The binder, an antibody Fv, covers the edge of a β-sheet and the neighbouring helices and loops of an ABM domain-containing protein from Listeria grayi. All effects on binding, like the structures themselves, are predicted computationally and not measured.

Target: MIFIQARLTVKTEKIDTFVEKAQSLIAASTAETGNVRYELVKAVDQPNVFYMLEQWQDAAAVASHNESAHFKGFSEQSAILLEANPEITLLQPLKEGNN

Starting design: VH: QVQLVQSGAEVKKPGSSVKVSCKASGGSLIKYIIGWVRQAPGQGLEWVGSVIAVIGITNYARKFQGRVTITADKSSNIAYMELTSLRFEDTAVYYCARDSNKLGEYGGIIKANAFAVWGQGTTVTVSS VL: QSALTQPPSASGSPGQSVTISCTGTYNNNGFFRGMSWYQQHAGKVPKLMIFEADKRTSGVPDRFSGSKSGNTASLTVSGLQAEDEADYYCSSYGVFIFTSVFGGGTKLTVL

Here is the predicted structure of the unmutated complex.
């Protein structure tokens, strides 16, 4: 189980275009094998800040997503939509030690 | 003072496979992103692929997709690159390199970065 | 196909300044990619000189400086010295998809 949080700071004039592009990305990404969650949320007090909340079964599913045409297409367009570099947080569940 | 020490030179026939190892001493590989970069004789640097070692997420350059496997072994502090279906054009020095993004045991934040620590290189020669 | 374009060669006399350019396509070297520069002397491993477009690695002389404007990163070597003769590679780090791309390299000759 892998969790991804992508913090996306969007150019104010590009918000509507960003949301449209993100909706297409979400539709394609939720159809992928191994996707558990793919959801866009908005920061309440920062109208141009969004998070993509993702959950994947394993690392192979994430690698497949990263190679997909829909993700590569979105990643390319993000260069003109975003105001700053994305902040990517990668997490996995807490595990007991192997000792 | 981390050092990356790679396995020795190899001579391979076309169609065979090679597996190059990269062991860290004086530091950790597992909490980092490990990349593999090759350089053919007289040519420039070419990124082959990377692994986010703690999570196991990989990404490969398009030209190597389907022929390369990059792994990291948490217990041994060793990363590996395996390249299959070798061609004459795969003759190169293969470097492992450690990205400066440091992750915790359960993950972390990834930022734009670069390869700060390099192995000595492993020469792979593909000849008949 | 995405690539970083560098001039194949550059030259200068001792004490001069030389600037090496690195130009990407929009999807390679857009606004939000980490840019870095590597120096490689003949027969040696690459050395990271500049990261995040303009930050020097510890121990790198301040006569090496980096900058970025639009799709072009630049490495400037001021006060050129004989030891600066090497190959120089730019690289782009794609945080969004965790990838790296190298330019074709520039052979810097000190005349």
């Amino acid at each position: 189980m892998i969790f991804i949080q992508a913090r996306l700071t969007v150019k104010t004039e590009k918000i509507d275009t960003f949301v449209e592009k993100a909706q297409s990305l979400i539709a394609a990404s939720t159809a992928e094998t191994g996707n558990v969650r793919y959801e866009l949320v908005k920061a309440v007090d920062q109208p141009n800040v969004f998070y993509m909340l993702e959950q994947w079964q394993d690392a192979a599913a994430v690698a497949s997503h990263n190679e997909s045409a829909h993700f590569k297409g979105f990643s390319e367009q993000s260069a003109i939509l975003l105001e700053a570099n994305p902040e990517i947080t990668l997490l996995q569940p807490l595990k007991e030690g192997n000792n | 003072q981390v050092q990356l020490v790679q396995s020795g030179a190899e001579v391979k026939k076309p169609g065979s496979s090679v597996k190059v190892s990269c062991k860290a001493s004086g530091g950790s590989l597992i909490k980092y992103i490990i990349g593999w970069v090759r350089q053919a004789p007289g040519q420039g640097l070419e990124w082959v692929g990377s692994v986010i070692a703690v999570i196991g997420i990989t990404n490969y350059a398009r030209k190597f997709q389907g022929r390369v496997t990059i792994t990291a072994d948490k217990s041994s502090n060793i990363a590996y690159m395996e390249l299959t279906s070798l061609r004459f054009e795969d003759t190169a020095v293969y470097y492992c390199a450690r990205d400066s993004n440091k992750l915790g045991e359960y993950g972390g934040i990834i930022k734009a970065n670069a390869f700060a620590v390099w192995g000595q290189g492993t020469t792979v020669t593909v000849s008949s | 196909q995405s690539a970083l374009t560098q001039p194949p060669s550059a030259s200068g006399s001792p004490g001069q300044s030389v600037t090496i350019s690195c130009t990407g396509t929009y999807n390679n070297n857009g606004f939000f990619r980490g840019m870095s520069w590597y120096q490689q002397h003949a027969g040696k491993v690459p050395k990271l000189m500049i990261f995040e477009a303009d930050k020097r690695t510890s121990g790198v002389p301040d006569r090496f400086s980096g900058s970025k404007s639009g799709n072009t990163a630049s490495l400037t070597v001021s006060g050129l010295q004989a030891e600066d003769e090497a190959d120089y590679y730019c690289s782009s780090y794609g945080v969004f998809i965790f990838t790296s791309v190298f330019g074709g390299g520039t052979k810097l000759t000190v005349l």

H: and L: mark heavy- and light-chain residues, numbered sequentially along each chain; unprefixed residues belong to the target. Initially, CDR-H3 pairs with the backbone of I88, L90 and Q92, CDR-H2 lies beside I2 and L90, and CDR-L3 reaches the hydrophobic surface around F71.

## Mutant 1

H:V54→N/H:I57→D/H:Y106→L/L:F32→N ranks far below the starting design. No reliable complex is predicted, so the new contacts are unknown. One plausible cost is putting a charge where H:I57 met the nonpolar I2, A59, V62 and L90.

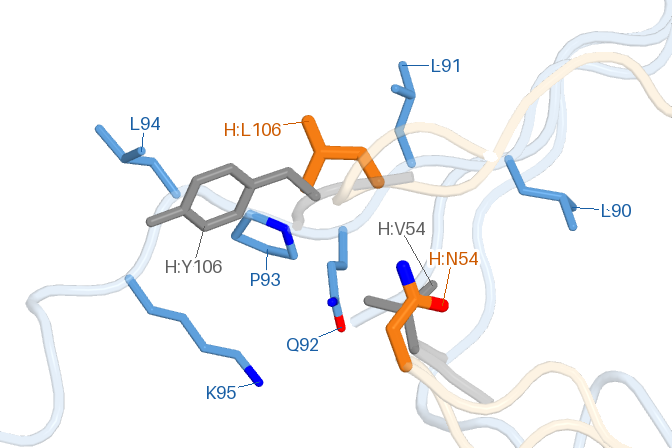
H:Y106→L and H:V54→N near L90–K95, overlaid on the earlier pose, with old side chains gray, new ones orange and the target blue. Only one of the repeated predictions is pictured each time, with dashes for its possible hydrogen bonds; the description keeps to bonds found in a majority of the models.

## Mutant 2

H:Y106→L/H:G107→F is expected to hurt badly. In CDR-H3, leucine keeps the backbone hydrogen bond to Q92 but loses the tyrosine's packing along Q92, P93 and L94. The phenylalanine's new contact with L91 apparently cannot compensate.

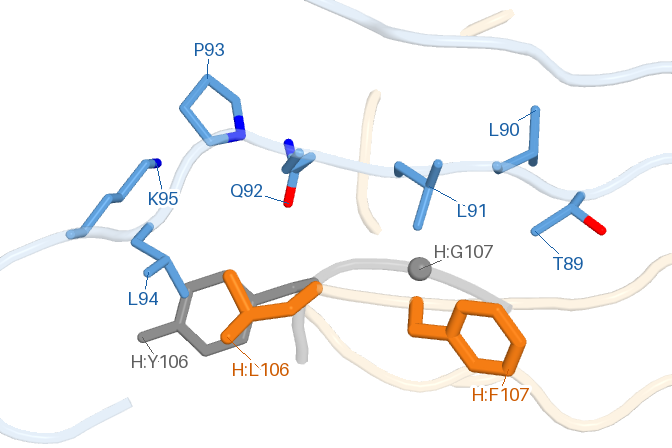
H:Y106→L and H:G107→F beside T89–K95.

## Mutant 3

H:I55→F/H:I110→V/L:F32→N ranks higher and becomes the running best. The larger H:F55 still covers I2 and L90 and adds L91 and Q92, while H:V110 preserves the isoleucine's contacts. In CDR-L1, L:N32 exchanges contact with A79 for a backbone hydrogen bond with N85. Either gain could contribute.

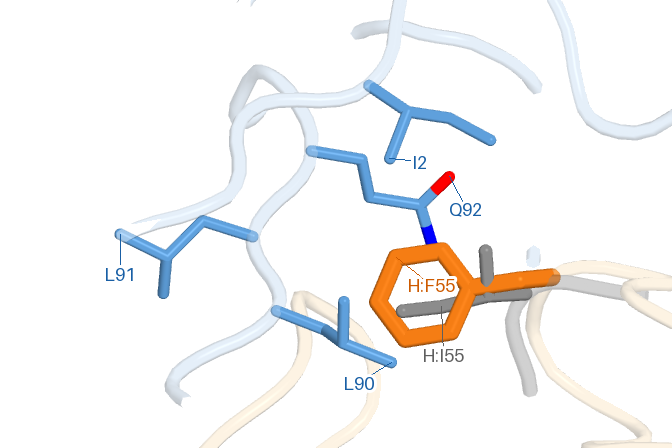
H:I55→F with I2, L90, L91 and Q92.

## Mutant 4

H:I52→V/H:I109→F/H:V110→F/L:F31→Y ranks far lower. In the running best, L:F31 rests against A79 and L82–A84 and makes a backbone hydrogen bond with N85; tyrosine only grazes N85, perhaps because its hydroxyl fits poorly. H:F110 also shifts its packing from L90 to I88.

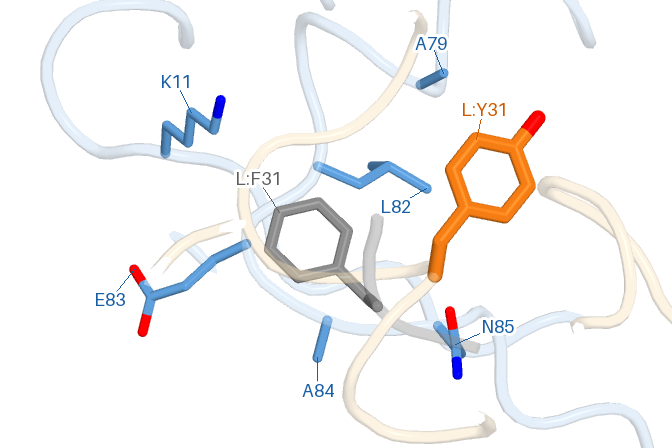
L:F31→Y near A79 and L82–N85.

## Mutant 5

L:F96→T/L:F98→L is expected to hurt greatly, and yields no dependable pose. L:F96 had filled a broad site including L8, F71, F74 and P86, while L:F98 covered I88 and L90. Smaller side chains probably leave this largely hydrophobic surface underfilled.

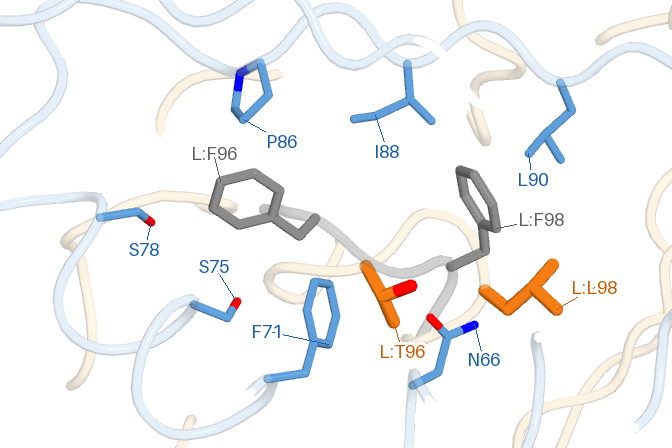
L:F96→T and L:F98→L near F71, P86, I88 and L90, overlaid on the earlier pose.

## Mutant 6

H:I52→T/H:F55→W/H:I109→Y/L:F31→M ranks well below the running best. Tryptophan reaches the same residues as H:F55, and H:Y109 adds a hydrogen bond to E87. However, L:M31 makes no lasting contact, and CDR-L3 loses some packing against P86 and F71, suggesting a looser light-chain grip.

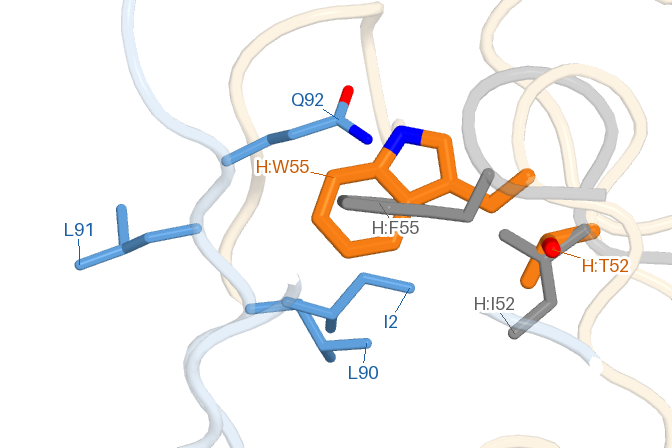
H:F55→W and H:I52→T near I2 and L90–Q92.

## Mutant 7

With H:E105→D/H:G108→N/H:V110→I, the design ranks much lower. Backbone pairing with L90 and I88 survives, but H:105 and H:Y106 both lose their hydrogen bonds to Q92. The shorter acid or the side chain added at H:108 may disturb the loop's alignment.

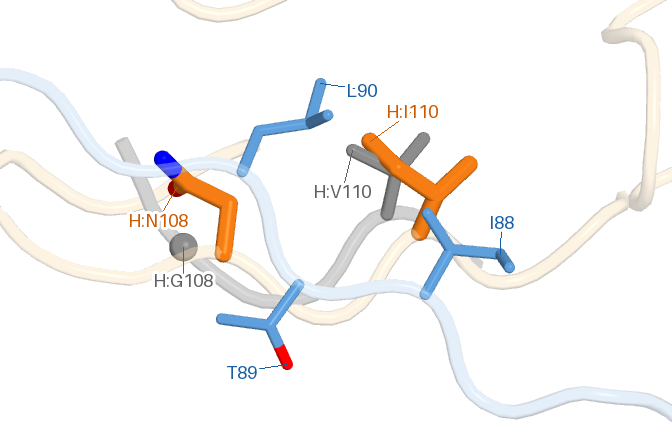
H:G108→N and H:V110→I along I88–L90.

## Mutant 8

H:G108→K/L:Y26→H/L:F96→L/L:I97→M is expected to hurt severely. Lysine gains a salt bridge to E87 but gives up backbone pairing with L90, and the CDR-H3 bonds to Q92 disappear too. The smaller L:L96 no longer reaches L8, S78 or L82. One charge pair seems a poor exchange for these losses.

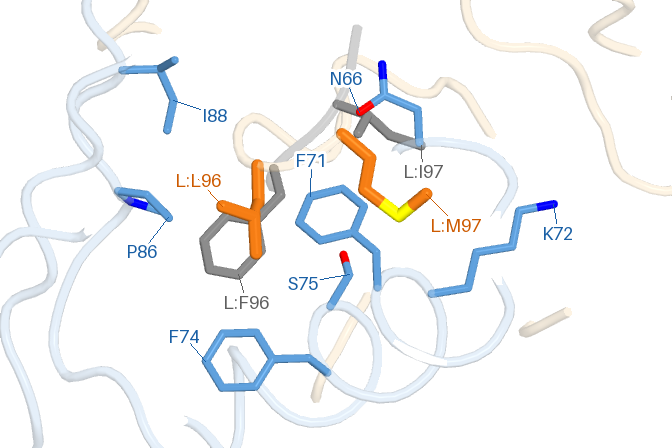
L:F96→L and L:I97→M near F71, F74, S75 and P86.

## Mutant 9

L:G34→P/L:T57→A is expected to help and is carried forward. Neither position touches the target consistently, before or after, and L:F98 loses contact with L90, so the contacts do not explain the gain. Proline might stiffen CDR-L1 in a useful shape.

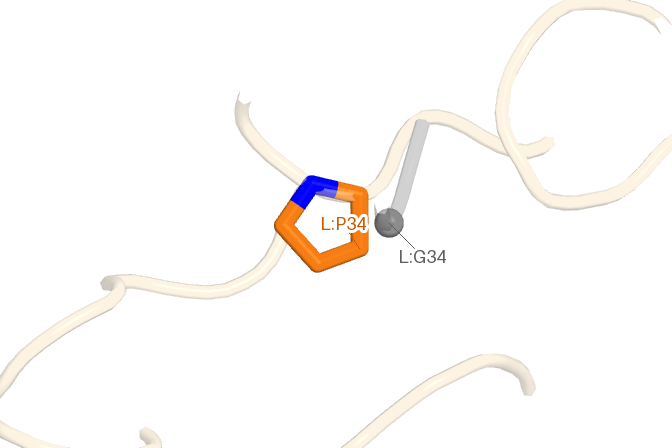
L:G34→P, with no target residue close enough to draw.

## Mutant 10

H:G107→L/H:G108→I/L:F31→W ranks far lower. Leucine gains contact with T89 and L91, but CDR-H3 loses its bonds to Q92, as though the glycines had allowed a shape that bulky residues resist. Tryptophan stays against A79, L82 and N85 but misses S78 and P86, which L:F31 reaches in the running best.

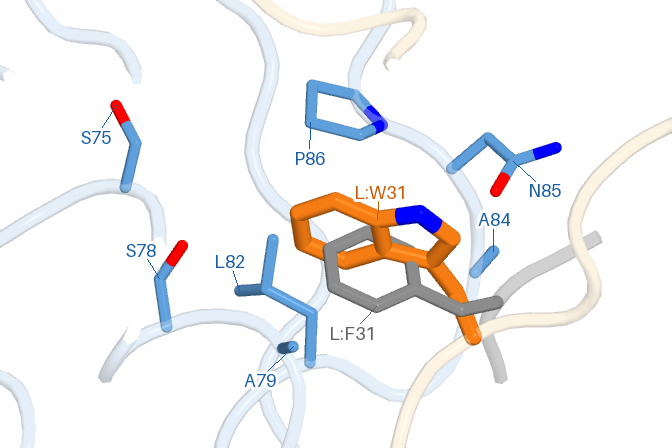
L:F31→W near S78, A79, L82, N85 and P86.

## Mutant 11

For H:Y106→F/L:F31→K/L:R33→P/L:I97→F, the ranking is much lower. H:F106 keeps most of the tyrosine's contacts, missing P93, and L:F97 adds I88. The likelier damage lies in CDR-L1, where lysine abandons the phenylalanine's largely nonpolar site and L:N32 loses its bond to N85.

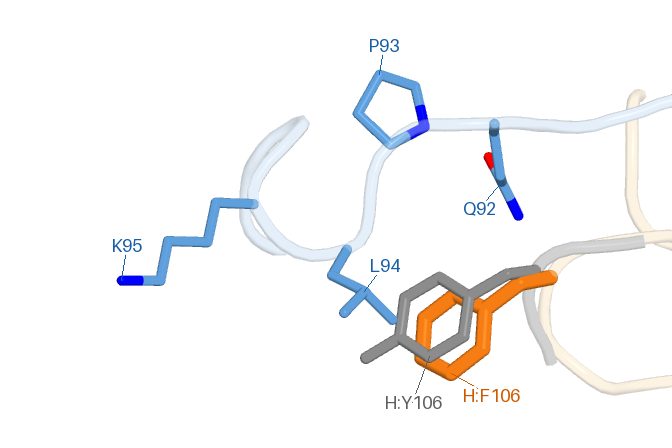
H:Y106→F beside Q92–K95.

## Mutant 12

H:G107→I/H:G108→V/L:F31→A/L:I97→L is expected to hurt considerably. The branched heavy-chain residues add packing against L91 and L90 with backbone pairing intact. Alanine, however, only brushes A79, vacating the surface that L:F31 covered, which may outweigh those gains.

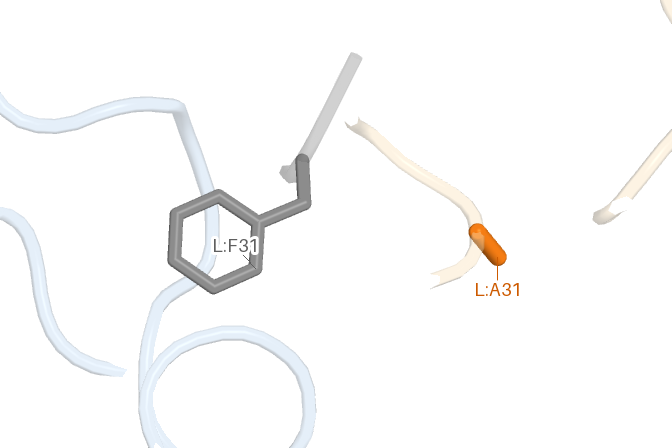
L:F31→A, with the old binder overlaid on the new pose and no target residue close enough to draw.

## Mutant 13

H:V54→L/H:T58→P/H:I109→T/L:N28→E ranks higher, becoming the running best. H:T109 trades nonpolar contact with the charged E87 for a hydrogen bond to T89, plausibly a better match for these polar side chains. In CDR-H2, proline settles against A63, which threonine scarcely reached. The other replacements remain peripheral, and none is tested alone.

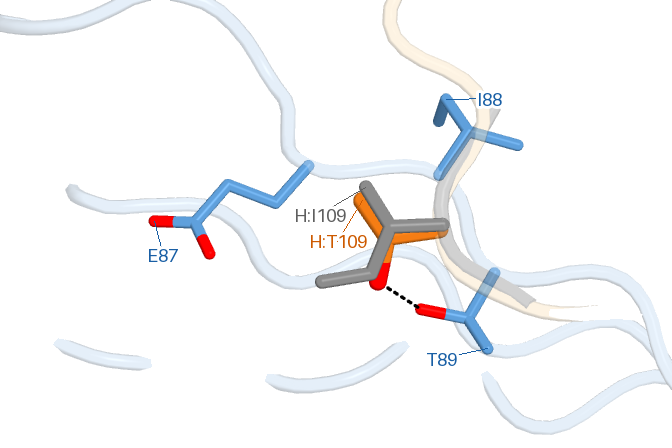
H:I109→T beside E87, I88 and T89.

## Mutant 14

H:I57→S/H:G108→S/H:V110→I ranks far lower, with no trustworthy pose. Serine probably cannot replace the isoleucine's hydrophobic cover of I2, A59 and V62, although another glycine substitution at H:108 could also be responsible.

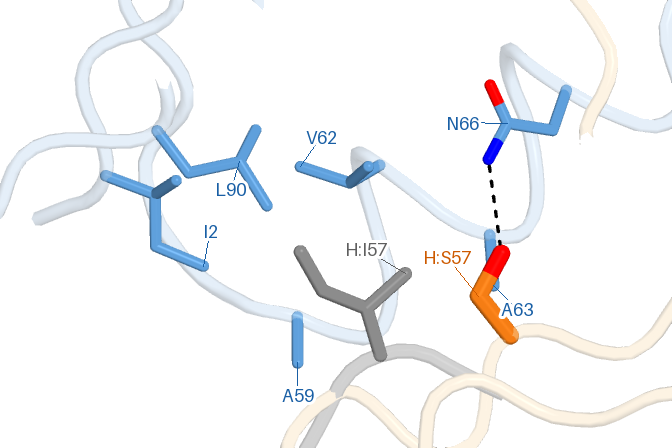
H:I57→S near I2, A59 and V62.

## Mutant 15

H:L54→Y/H:N59→Q/H:T109→H/L:N32→H is expected to hurt. H:H109 leans against E87 and forfeits the hydrogen bond to T89, while L:H32 loses the bond to N85. H:Q59 gains contact with N66, seemingly too little to offset the loss of two small polar partners.

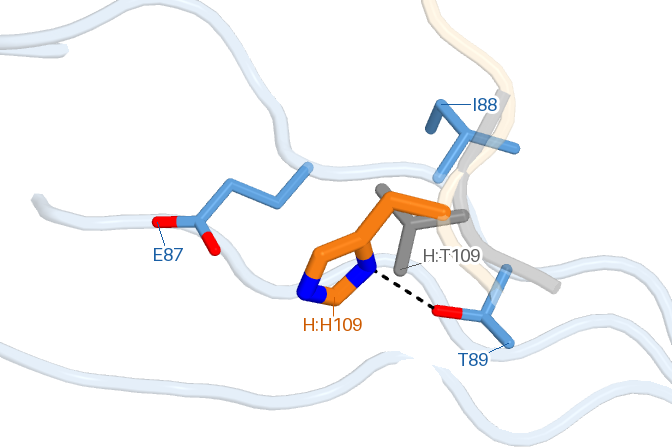
H:T109→H beside E87, I88 and T89.

## Mutant 16

H:L54→R/H:P58→L/H:E105→K ranks substantially lower. Lysine keeps the backbone hydrogen bond with Q92, but leucine loses the proline's close fit to A63, and H:V110 parts from L90. Added positive charge near K95 might also be unfavorable, though the contacts do not establish this.

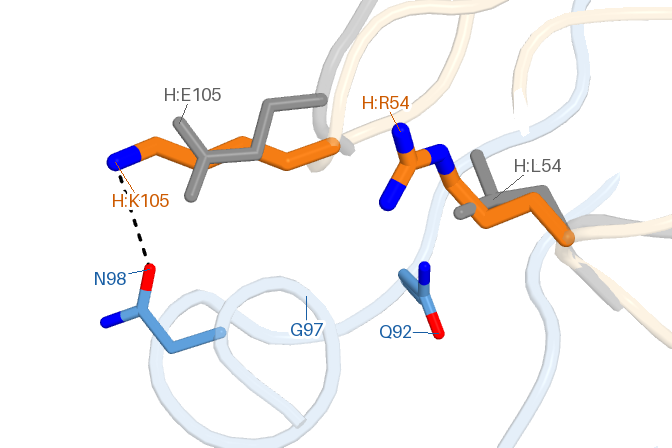
H:E105→K and H:L54→R near Q92, G97 and N98.

## Mutant 17

H:E105→F/L:E28→L/L:F31→W ranks below the running best. H:F105 retains the bond with Q92, but neither new CDR-L1 residue holds a steady contact. Tryptophan kept part of the L:F31 site in mutant 10, so its departure here may depend on the accompanying changes.

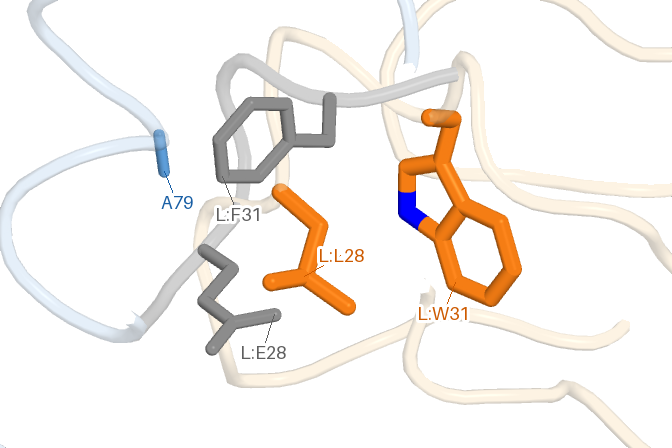
L:F31→W and L:E28→L near A79, with the old binder overlaid on the new pose.

## The resulting design

The overall best is mutant 13, which also carries the replacements of mutants 3 and 9. It ranks far above the starting design, and its interface is confidently predicted.

Final design: VH: QVQLVQSGAEVKKPGSSVKVSCKASGGSLIKYIIGWVRQAPGQGLEWVGSVIALFGIPNYARKFQGRVTITADKSSNIAYMELTSLRFEDTAVYYCARDSNKLGEYGGTVKANAFAVWGQGTTVTVSS VL: QSALTQPPSASGSPGQSVTISCTGTYNENGFNRPMSWYQQHAGKVPKLMIFEADKRASGVPDRFSGSKSGNTASLTVSGLQAEDEADYYCSSYGVFIFTSVFGGGTKLTVL

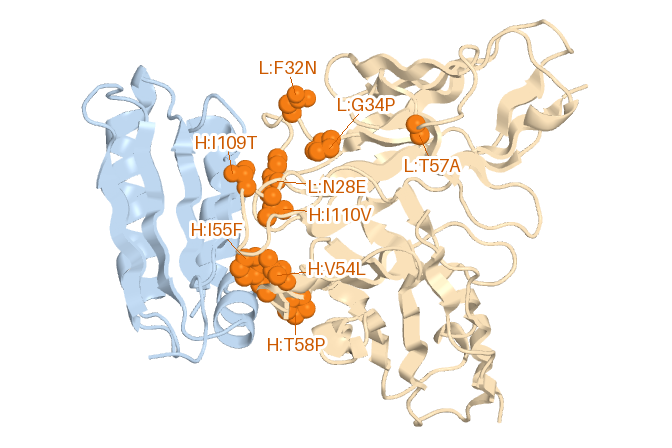
The whole final complex, with the target pale blue, the binder pale orange and side chains differing from the start as orange spheres.

## What the target wants

The predictions favor backbone pairing from H:V110, H:G108 and H:Y106 to I88, L90 and Q92, with glycines at H:107 and H:108 and tyrosine against L94. Hydrophobic side chains flank this pairing: H:F55 and H:I57 around I2, H:P58 against A63, L:F96 and L:I97 at F71, L:F98 at I88, and L:F31 between S78 and P86. Small polar residues suit H:109 and L:32, which hydrogen-bond with T89 and N85.

The predictions disfavor replacing the CDR-H3 glycines, making H:57 polar, shrinking L:F96 and exchanging L:F31, even for another aromatic. Because every mutant combines replacements, these preferences are inferred from recurring patterns, not from isolated effects.